Student: What are we starting from, and how does it sit on the target?

The target is a FkbM methyltransferase domain-containing protein from Paralvinella palmiformis: MLNACLSPTRKATTLNFTQYGTAGGLTDLIPDEQREFFGYKRKPIEIQCFPLYSILSALGIKKIDYFSLDIEGPEVEVLQTIPLNEIIINVLSVEKRIMNNPNGTAKKIDDIIRVLKPYGYHMERIVYLDVIVSRLPTN

The starting binder is a nanobody: QVQLQESGGGLVQAGGSLRLSCKASGITFSNFDFTWYRQAPGKERELVALILIGDATYTVDSVKGRFTISRDNVQNTVYLEMNNLKPEDTAVYYCNAQNEDEYYEYWGQGTQVTVSS

In silico complex, binder last:
């Protein structure tokens, strides 16, 4: 098990992590509505974060059939760090829900599609909390 | 007993307009997200537009600016206003309702939209 987080940038870095009940996230990237809903019970801790690409490169992984991204806030930022022309991910499931914020959820869906569209992804469907996106299979 | 009933489909000339309706019964309407999907012959079903609890909406690029999803919580009805219709919009249109917290999902039977050139 890797005791680390996914970096919202293309650099390995140390960020503050906020813990509250069964939910948590990077202190500056947790949606305001989620922060207010759960509250804060503990001081932030520093945690090492790596770009997903750095982790996949260290593991020698260049192709993923299905990848689920549900990290309680910075999904769009993490997607932007992935060189999707070098790492083949056929299907992505990305958490779209921002709790108690339907306008933010709608914007997040738009942002997910905007980031992925240049790489040939399209929206397949909505599955409860997630949007499913895929791109044309390579032969 | 839950029922989603689509209506408002039909034959229309290119450039024309239709309004689809999806009337829901047997659910607490305000607790559901609603989505319109469509399926053309020989193609996979595709998402067209969605309306979330709280009435925020998303519309796919191919129909953005032409289609508008809305809902009426008094009539328990979801609408899809379709303007400037193109032959490529020809499909069976399906209403979908999802409750994120309890993981319920319901589908309507579909309504045919045919756009002639």
């Amino acid at each position: 098990m890797l005791n680390a987080c996914l970096s919202p940038t293309r650099k390995a870095t140390t960020l503050n992590f906020t813990q509250y009940g069964t939910a948590g996230g990077l202190t500056d990237l947790i949606p305001d509505e989620q922060r207010e809903f759960f509250g804060y019970k503990r001081k932030p801790i520093e945690i090492q974060c790596f770009p997903l690409y750095s982790i996949l490169s260290a593991l020698g992984i260049k192709k993923i059939d299905y990848f689920s991204l549900d990290i309680e806030g910075p999904e769009v930022e993490v997607l932007q760090t992935i060189p999707l022309n070098e790492i083949i991910i056929n299907v992505l499931s990305v958490e779209k829900r921002i709790m108690n914020n339907p306008n933010g959820t709608a914007k997040k869906i738009d942002d997910i599609i905007r980031v992925l569209k240049p790489y040939g992804y399209h929206m397949e469907r909505i599955v409860y909390l997630d949007v499913i996106v895929s791109r044309l299979p390579t032969n | 007993q839950v029922q989603l009933q689509e209506s408002g489909g039909g034959l229309v000339q290119a450039g024309g307009s239709l309004r689809l309706s999806c009337k829901a019964s047997g659910i607490t309407f305000s607790n559901f997200d609603f989505t319109w999907y469509r399926q053309a012959p020989g193609k996979e079903r595709e998402l067209v537009a969605l309306i979330l609890i709280g009435d925020a909406t998303y519309t796919v690029d191919s129909v953005k600016g032409r289609f508008t999803i809305s809902r009426d919580n008094v009539q328990n009805t979801v609408y899809l206003e379709m303007n400037n219709l193109k032959p490529e919009d020809t499909a069976v249109y399906y209403c979908n309702a999802q409750n994120e917290d309890e993981y319920y999902e319901y589908w309507g039977q579909g309504t045919q939209v045919t756009v002639s050139s």

Tutor: The structures and binding effects here are model predictions, so experiments might show something different. Numbering is sequential along each chain, with no antibody scheme.

The binder's CDR2 lies against a target helix, with L52, A56 and Y58 covering the stretch from P102 to D110. Framework residues Y37 and L47 rest on the target's M123 to I126 strand, and D61 pairs with target K117. In CDR3, Q98 hydrogen-bonds to the backbone of target I126 and Y128, Y103 lies against Y128, and E100 and D101 form salt bridges with the basic K96 and R97 loop.

Student: What do the binder mutations L52F and I53R do?

Tutor: This candidate is predicted to be neutral, so the parent sequence stays. F52 meets target P102, T105 and A106 just as leucine does, and position 53 only grazes P102 with either side chain.

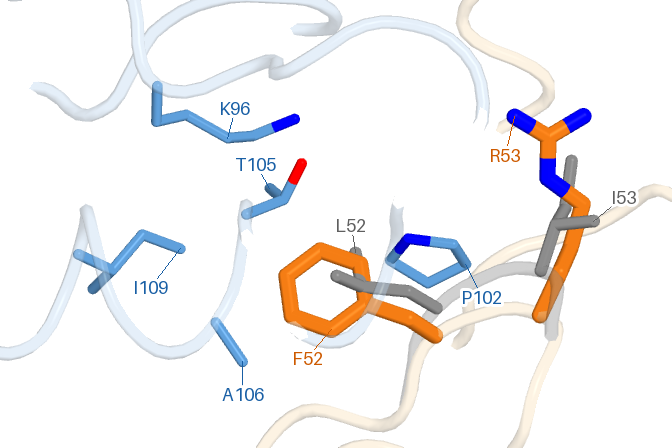
L52F and I53R near target P102, T105 and A106, with old side chains gray, new ones orange and target residues blue. The close-ups each come from a single predicted structure, whose polar contacts are dashed; the text follows the consensus of the predictions, so the two can differ.

Student: And L52Y with Y58T?

Tutor: They are predicted to diminish binding sharply. The parent's L52 and Y58 both cover the target helix, but the candidate has no reliable placement, so its contacts are unknown and neither mutation can be singled out.

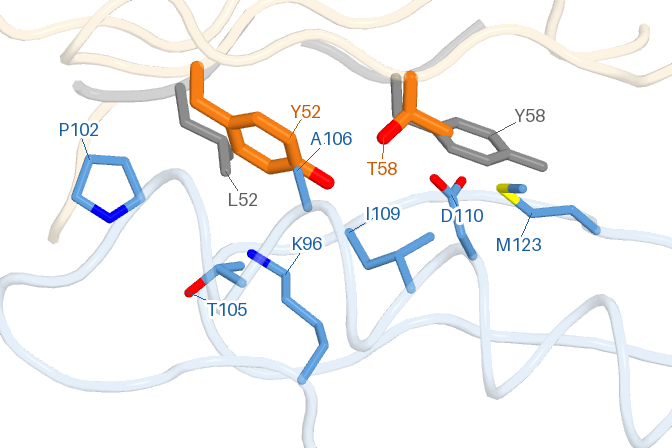
L52Y and Y58T with target P102, A106, I109 and M123.

Student: What about Y58F and E100D?

Tutor: The pair is predicted to be neutral and is not kept. F58 retains target M123 and trades I109 and D110 for I113, while binder A56 loses its contacts. The shorter D100 still forms salt bridges with target K96 and R97, suggesting some freedom in side-chain length.

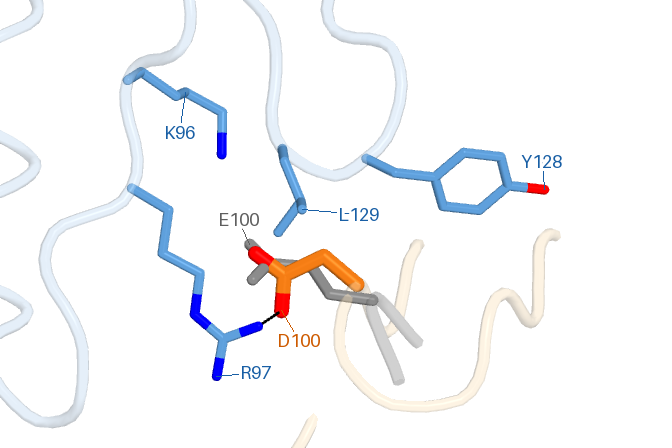
E100D beside target K96, R97, Y128 and L129.

Student: How does G54P fare?

Tutor: It is predicted to boost binding and joins the parent sequence. Glycine hardly reaches target P102, whereas proline rests against it. The ring adds nonpolar surface and may stiffen CDR2, which seems to outweigh a new approach between binder D61 and the like-charged target D110.

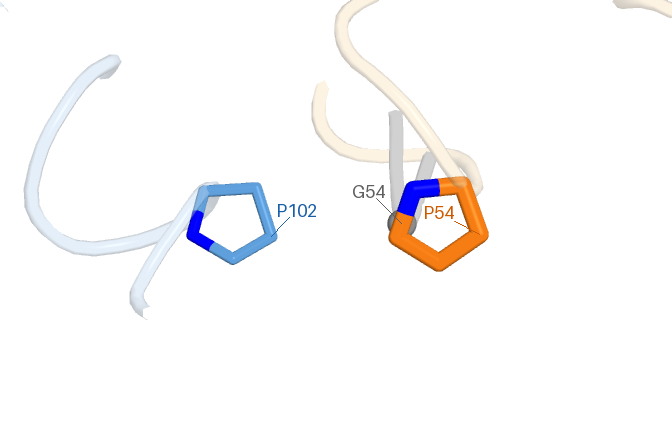
G54P next to target P102.

Student: Suppose L52F is paired with Y104K?

Tutor: That is predicted to be deleterious. In this parent L52 contacts target T105, and F52 extends to K96, A106 and I109 too. Position 104 stays at the fringe of target Y128. The extra contacts don't explain the loss, which could come from either mutation.

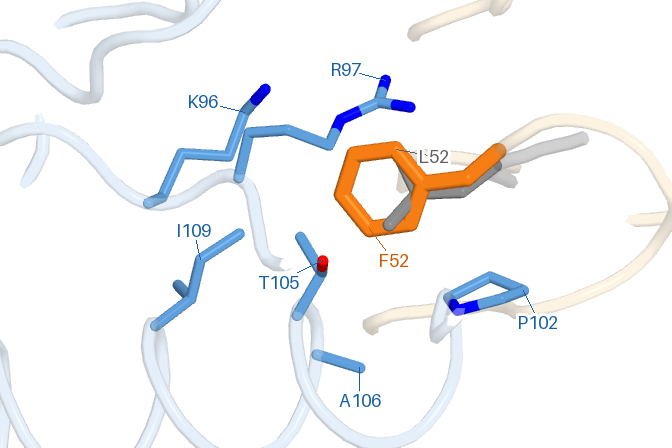
L52F among target K96, T105, A106 and I109.

Student: And E100R alone?

Tutor: It is predicted to be strongly deleterious. Glutamate pairs with target K96 and R97 and lies against Y128 and L129, but arginine only skims R97 and Y128. Binder Q98 stops packing against Y128, and the backbone hydrogen bond to Y128 shifts from Y103 to D101. Repulsion from the basic loop probably unsettles CDR3.

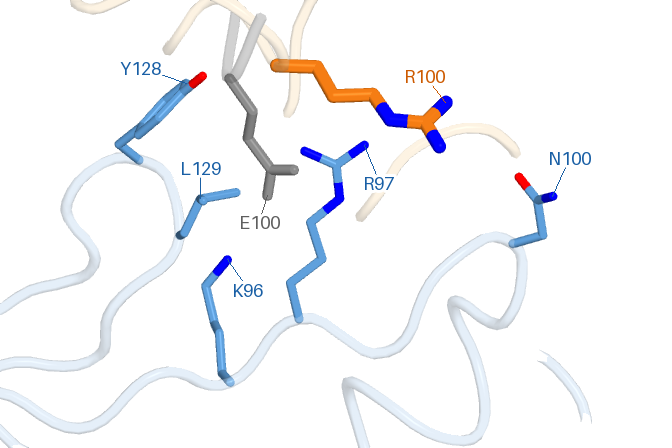
E100R with target K96, R97, Y128 and L129.

Student: What happens with I53W and Y104T?

Tutor: Together they are predicted to be beneficial, and both are carried forward. Before and after, these positions only brush target P102 and Y128, respectively. Elsewhere, binder L50 gains contact with target I109, and D61 is no longer near target D110. The benefit may be indirect, and neither mutation can claim it alone.

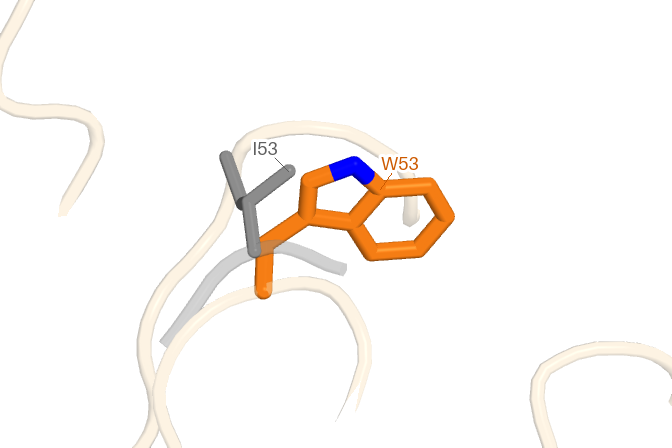
I53W, with no target residue close enough to be drawn.

Student: How about L50I and Y58V?

Tutor: This candidate is predicted to boost binding and becomes the parent sequence. I50 keeps leucine's contacts with target I109 and I126. V58 gives up target D110 and M123, keeps I109 and adds A106, while binder Q98 now packs against I126. Compact, branched hydrophobic residues may fit this nonpolar surface well, though their separate effects are unknown.

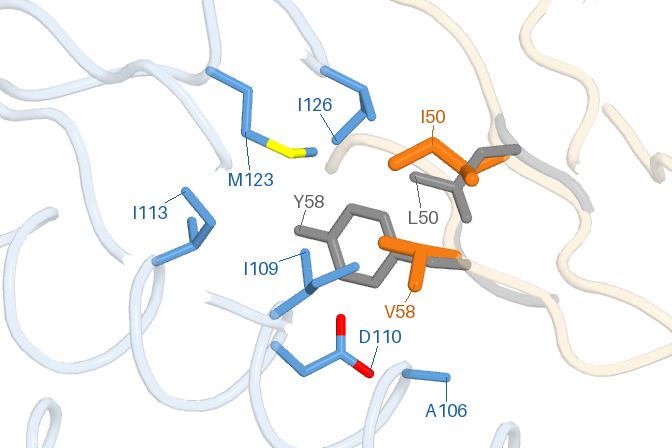
Y58V and L50I with target A106, I109, D110, M123 and I126.

Student: And P54K with V58F?

Tutor: The combination is predicted to diminish binding. K54 still meets target P102, and F58 leaves A106 to span I109, D110 and M123. Binder W53 gains target N100 and P102, and K64 pairs with target D110. Despite these additions, losing the rigid proline or the compact valine may cost more.

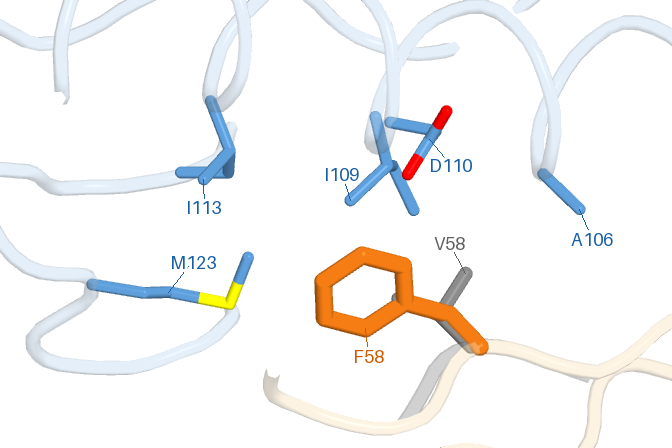
V58F against target A106, I109, D110 and M123.

Student: What does V58K do by itself?

Tutor: It is predicted to diminish binding greatly. Lysine keeps target I109 and forms a salt bridge with D110, but loses A106. That bridge probably cannot repay the cost of taking a charge out of water and setting it against a largely nonpolar patch.

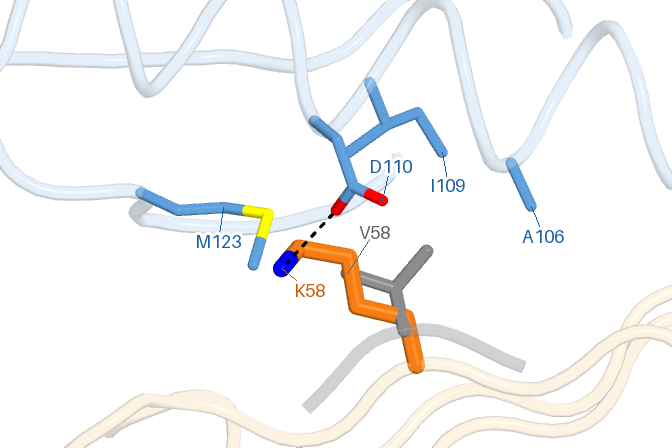
V58K near target A106, I109 and D110.

Student: What about P54L and Y103L?

Tutor: They are predicted to be deleterious. L54 keeps target P102, and L103 keeps both the packing and the backbone hydrogen bond with target Y128. Binder W53 also gains target N100 and P102. These contacts don't account for the decline, though proline's rigidity or tyrosine's flat ring may be missed.

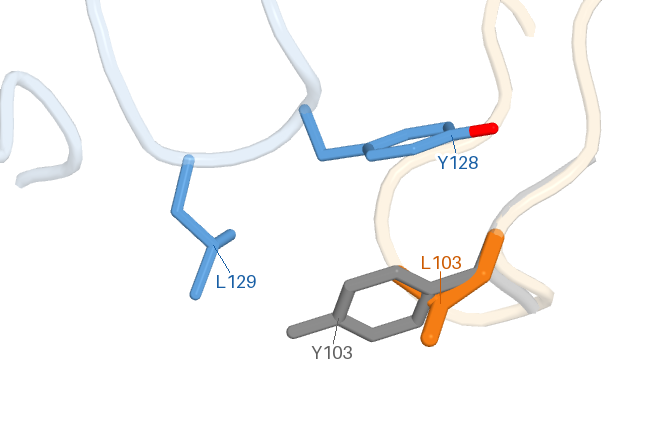
Y103L beside target Y128 and L129.

Student: And L52W with E105M?

Tutor: That pair is predicted to be severely deleterious. In the parent, L52 fits against target P102, T105 and A106, and binder E105 forms a salt bridge with target R125. The candidate cannot be placed with confidence. Tryptophan may be too bulky and methionine cannot make that bridge, but the cause is uncertain.

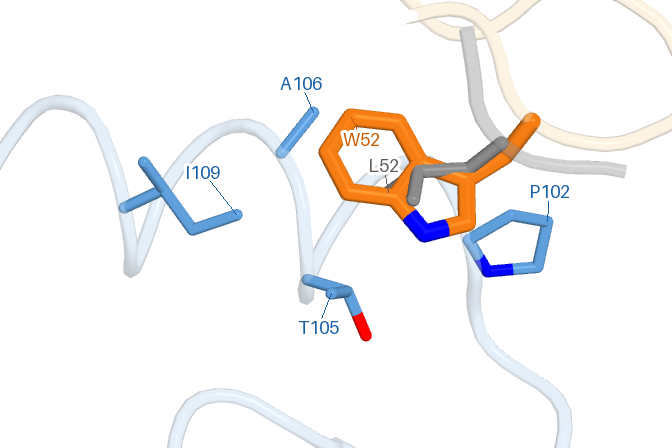
L52W with target P102, T105, A106 and I109.

Student: How does Y103S fare?

Tutor: It is predicted to diminish binding. Serine keeps the backbone hydrogen bond and some contact with target Y128, but binder E100 stops packing against target R97. Since a backbone bond doesn't require tyrosine, the ring itself probably contributes, perhaps by covering Y128 and supporting CDR3.

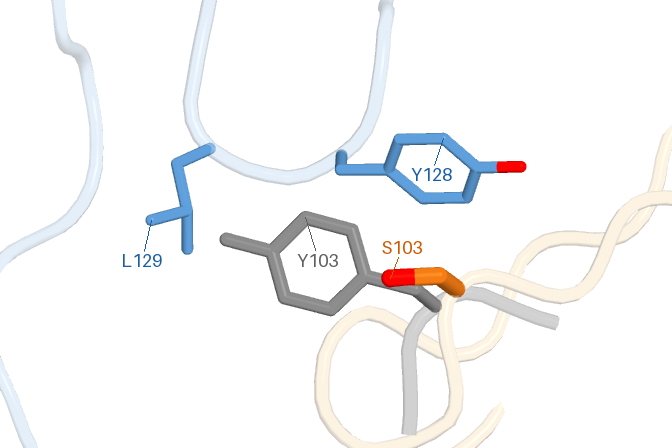
Y103S beside target Y128 and L129.

Student: What of A56R and V58T?

Tutor: These are predicted to be highly deleterious. R56 keeps alanine's contacts with target P102 and N103 and adds a hydrogen bond to N103. T58 hydrogen-bonds to target D110 but loses A106 and I109. As with lysine there, a polar bond seems a poor substitute for nonpolar packing, although the large arginine could share the blame.

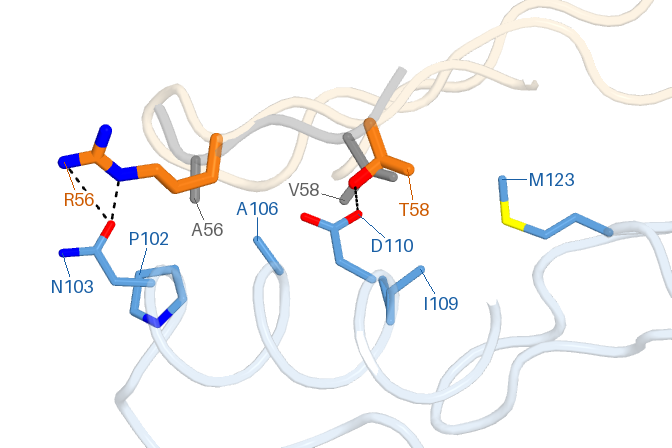
A56R and V58T along target P102, N103, A106, I109 and D110.

Student: And L52I with E100L?

Tutor: This candidate is predicted to be neutral, leaving the parent unchanged. I52 keeps leucine's helix contacts. L100 loses the salt bridge to target K96 but still lies against R97, Y128 and L129. Unless I52 is compensating, the negative charge is dispensable, and arginine's trouble is more likely its positive charge or length.

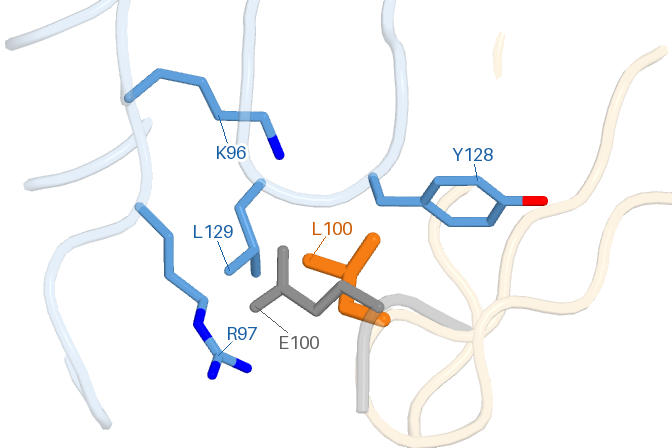
E100L with target K96, R97, Y128 and L129.

Student: What do T57V and T104D do?

Tutor: They are predicted to be neutral and are not adopted. Position 57 only grazes target A106 and position 104 only grazes target Y128, before and after, which fits the lack of effect.

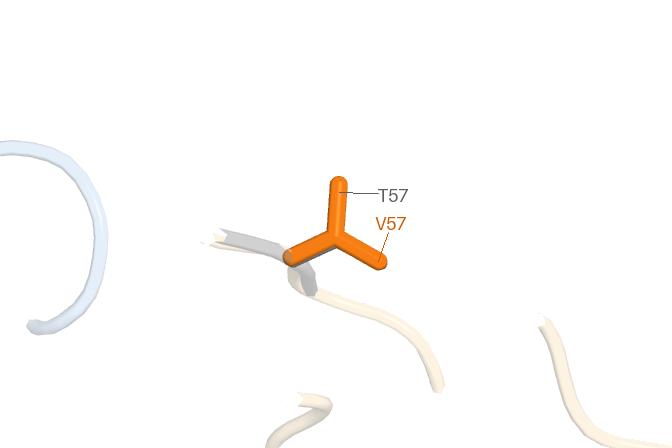
T57V, with no target residue near enough to be shown.

Student: How about W53V and Q98W?

Tutor: The pair is predicted to diminish binding. Position 53 remains marginal to target P102. W98 rests on target K96 and I126 but lacks glutamine's hydrogen bonds to the I126 and Y128 backbone. Those lost bonds are a plausible cause, despite a new salt bridge from binder K64 to target D110, though W53V may contribute.

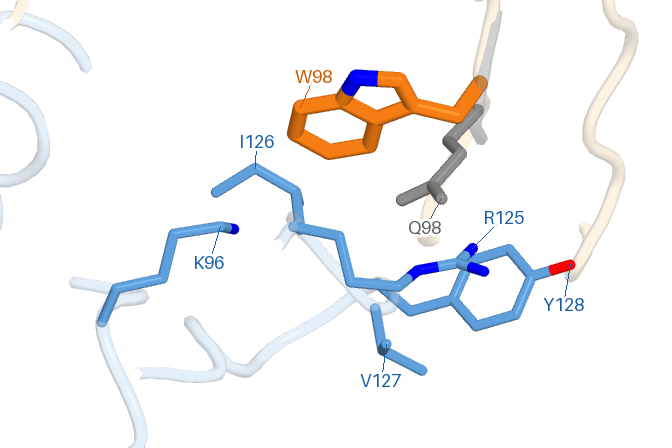
Q98W near target K96, I126 and Y128.

Student: And T35R with Q98L?

Tutor: They are predicted to diminish binding drastically, and no dependable arrangement of the complex emerges. Leucine's side chain cannot make Q98's hydrogen bonds, and arginine adds bulk and charge in CDR1, where T35 just reaches target I126. Either could be responsible.

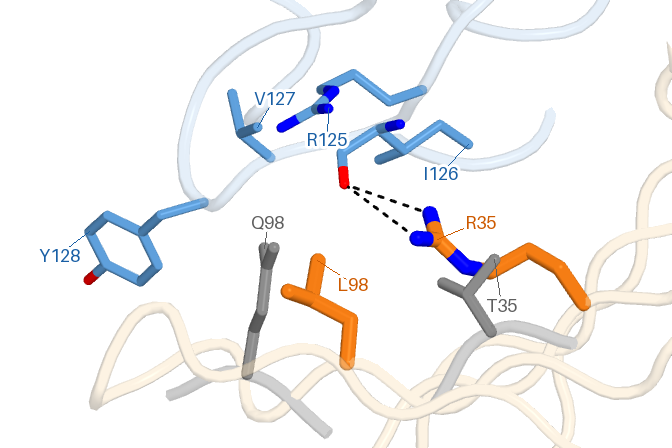
Q98L and T35R with target R125, I126, V127 and Y128.

Student: Which design is best overall?

Tutor: The one carrying L50I, I53W, G54P, Y58V and Y104T. It is predicted to bind far better than the start, with a confidently modelled interface.

Its sequence is: QVQLQESGGGLVQAGGSLRLSCKASGITFSNFDFTWYRQAPGKERELVAIILWPDATVTVDSVKGRFTISRDNVQNTVYLEMNNLKPEDTAVYYCNAQNEDEYTEYWGQGTQVTVSS

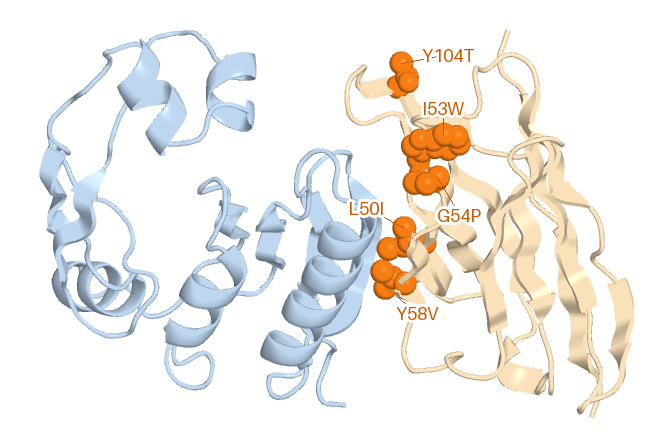
The final complex, with the target pale blue, the binder pale orange and side chains that differ from the start as orange spheres.

Student: So what does this target want from a binder?

Tutor: Along the target's P102 to I109 helix, the predictions favor compact nonpolar side chains: binder I50, leucine or isoleucine at 52, P54, A56 and V58. In CDR3 they favor Q98 for hydrogen bonds to the target backbone, tyrosine at 103 against target Y128, and an acidic residue, or possibly leucine, at 100. The design also retains Y37 and L47 on the target strand, and salt bridges from D61, D101 and E105 to target K117, R97 and R125, though none is tested alone. Binder W53 and T104 are favored as a pair despite little direct contact.

The predictions argue most clearly against a positive charge at binder position 58 or 100, and against serine at 103. Paired mutations also warn against tyrosine or tryptophan at 52, threonine at 58, and replacing P54 or Q98. Extra salt bridges and hydrogen bonds are not favored when they cost nonpolar packing against the helix.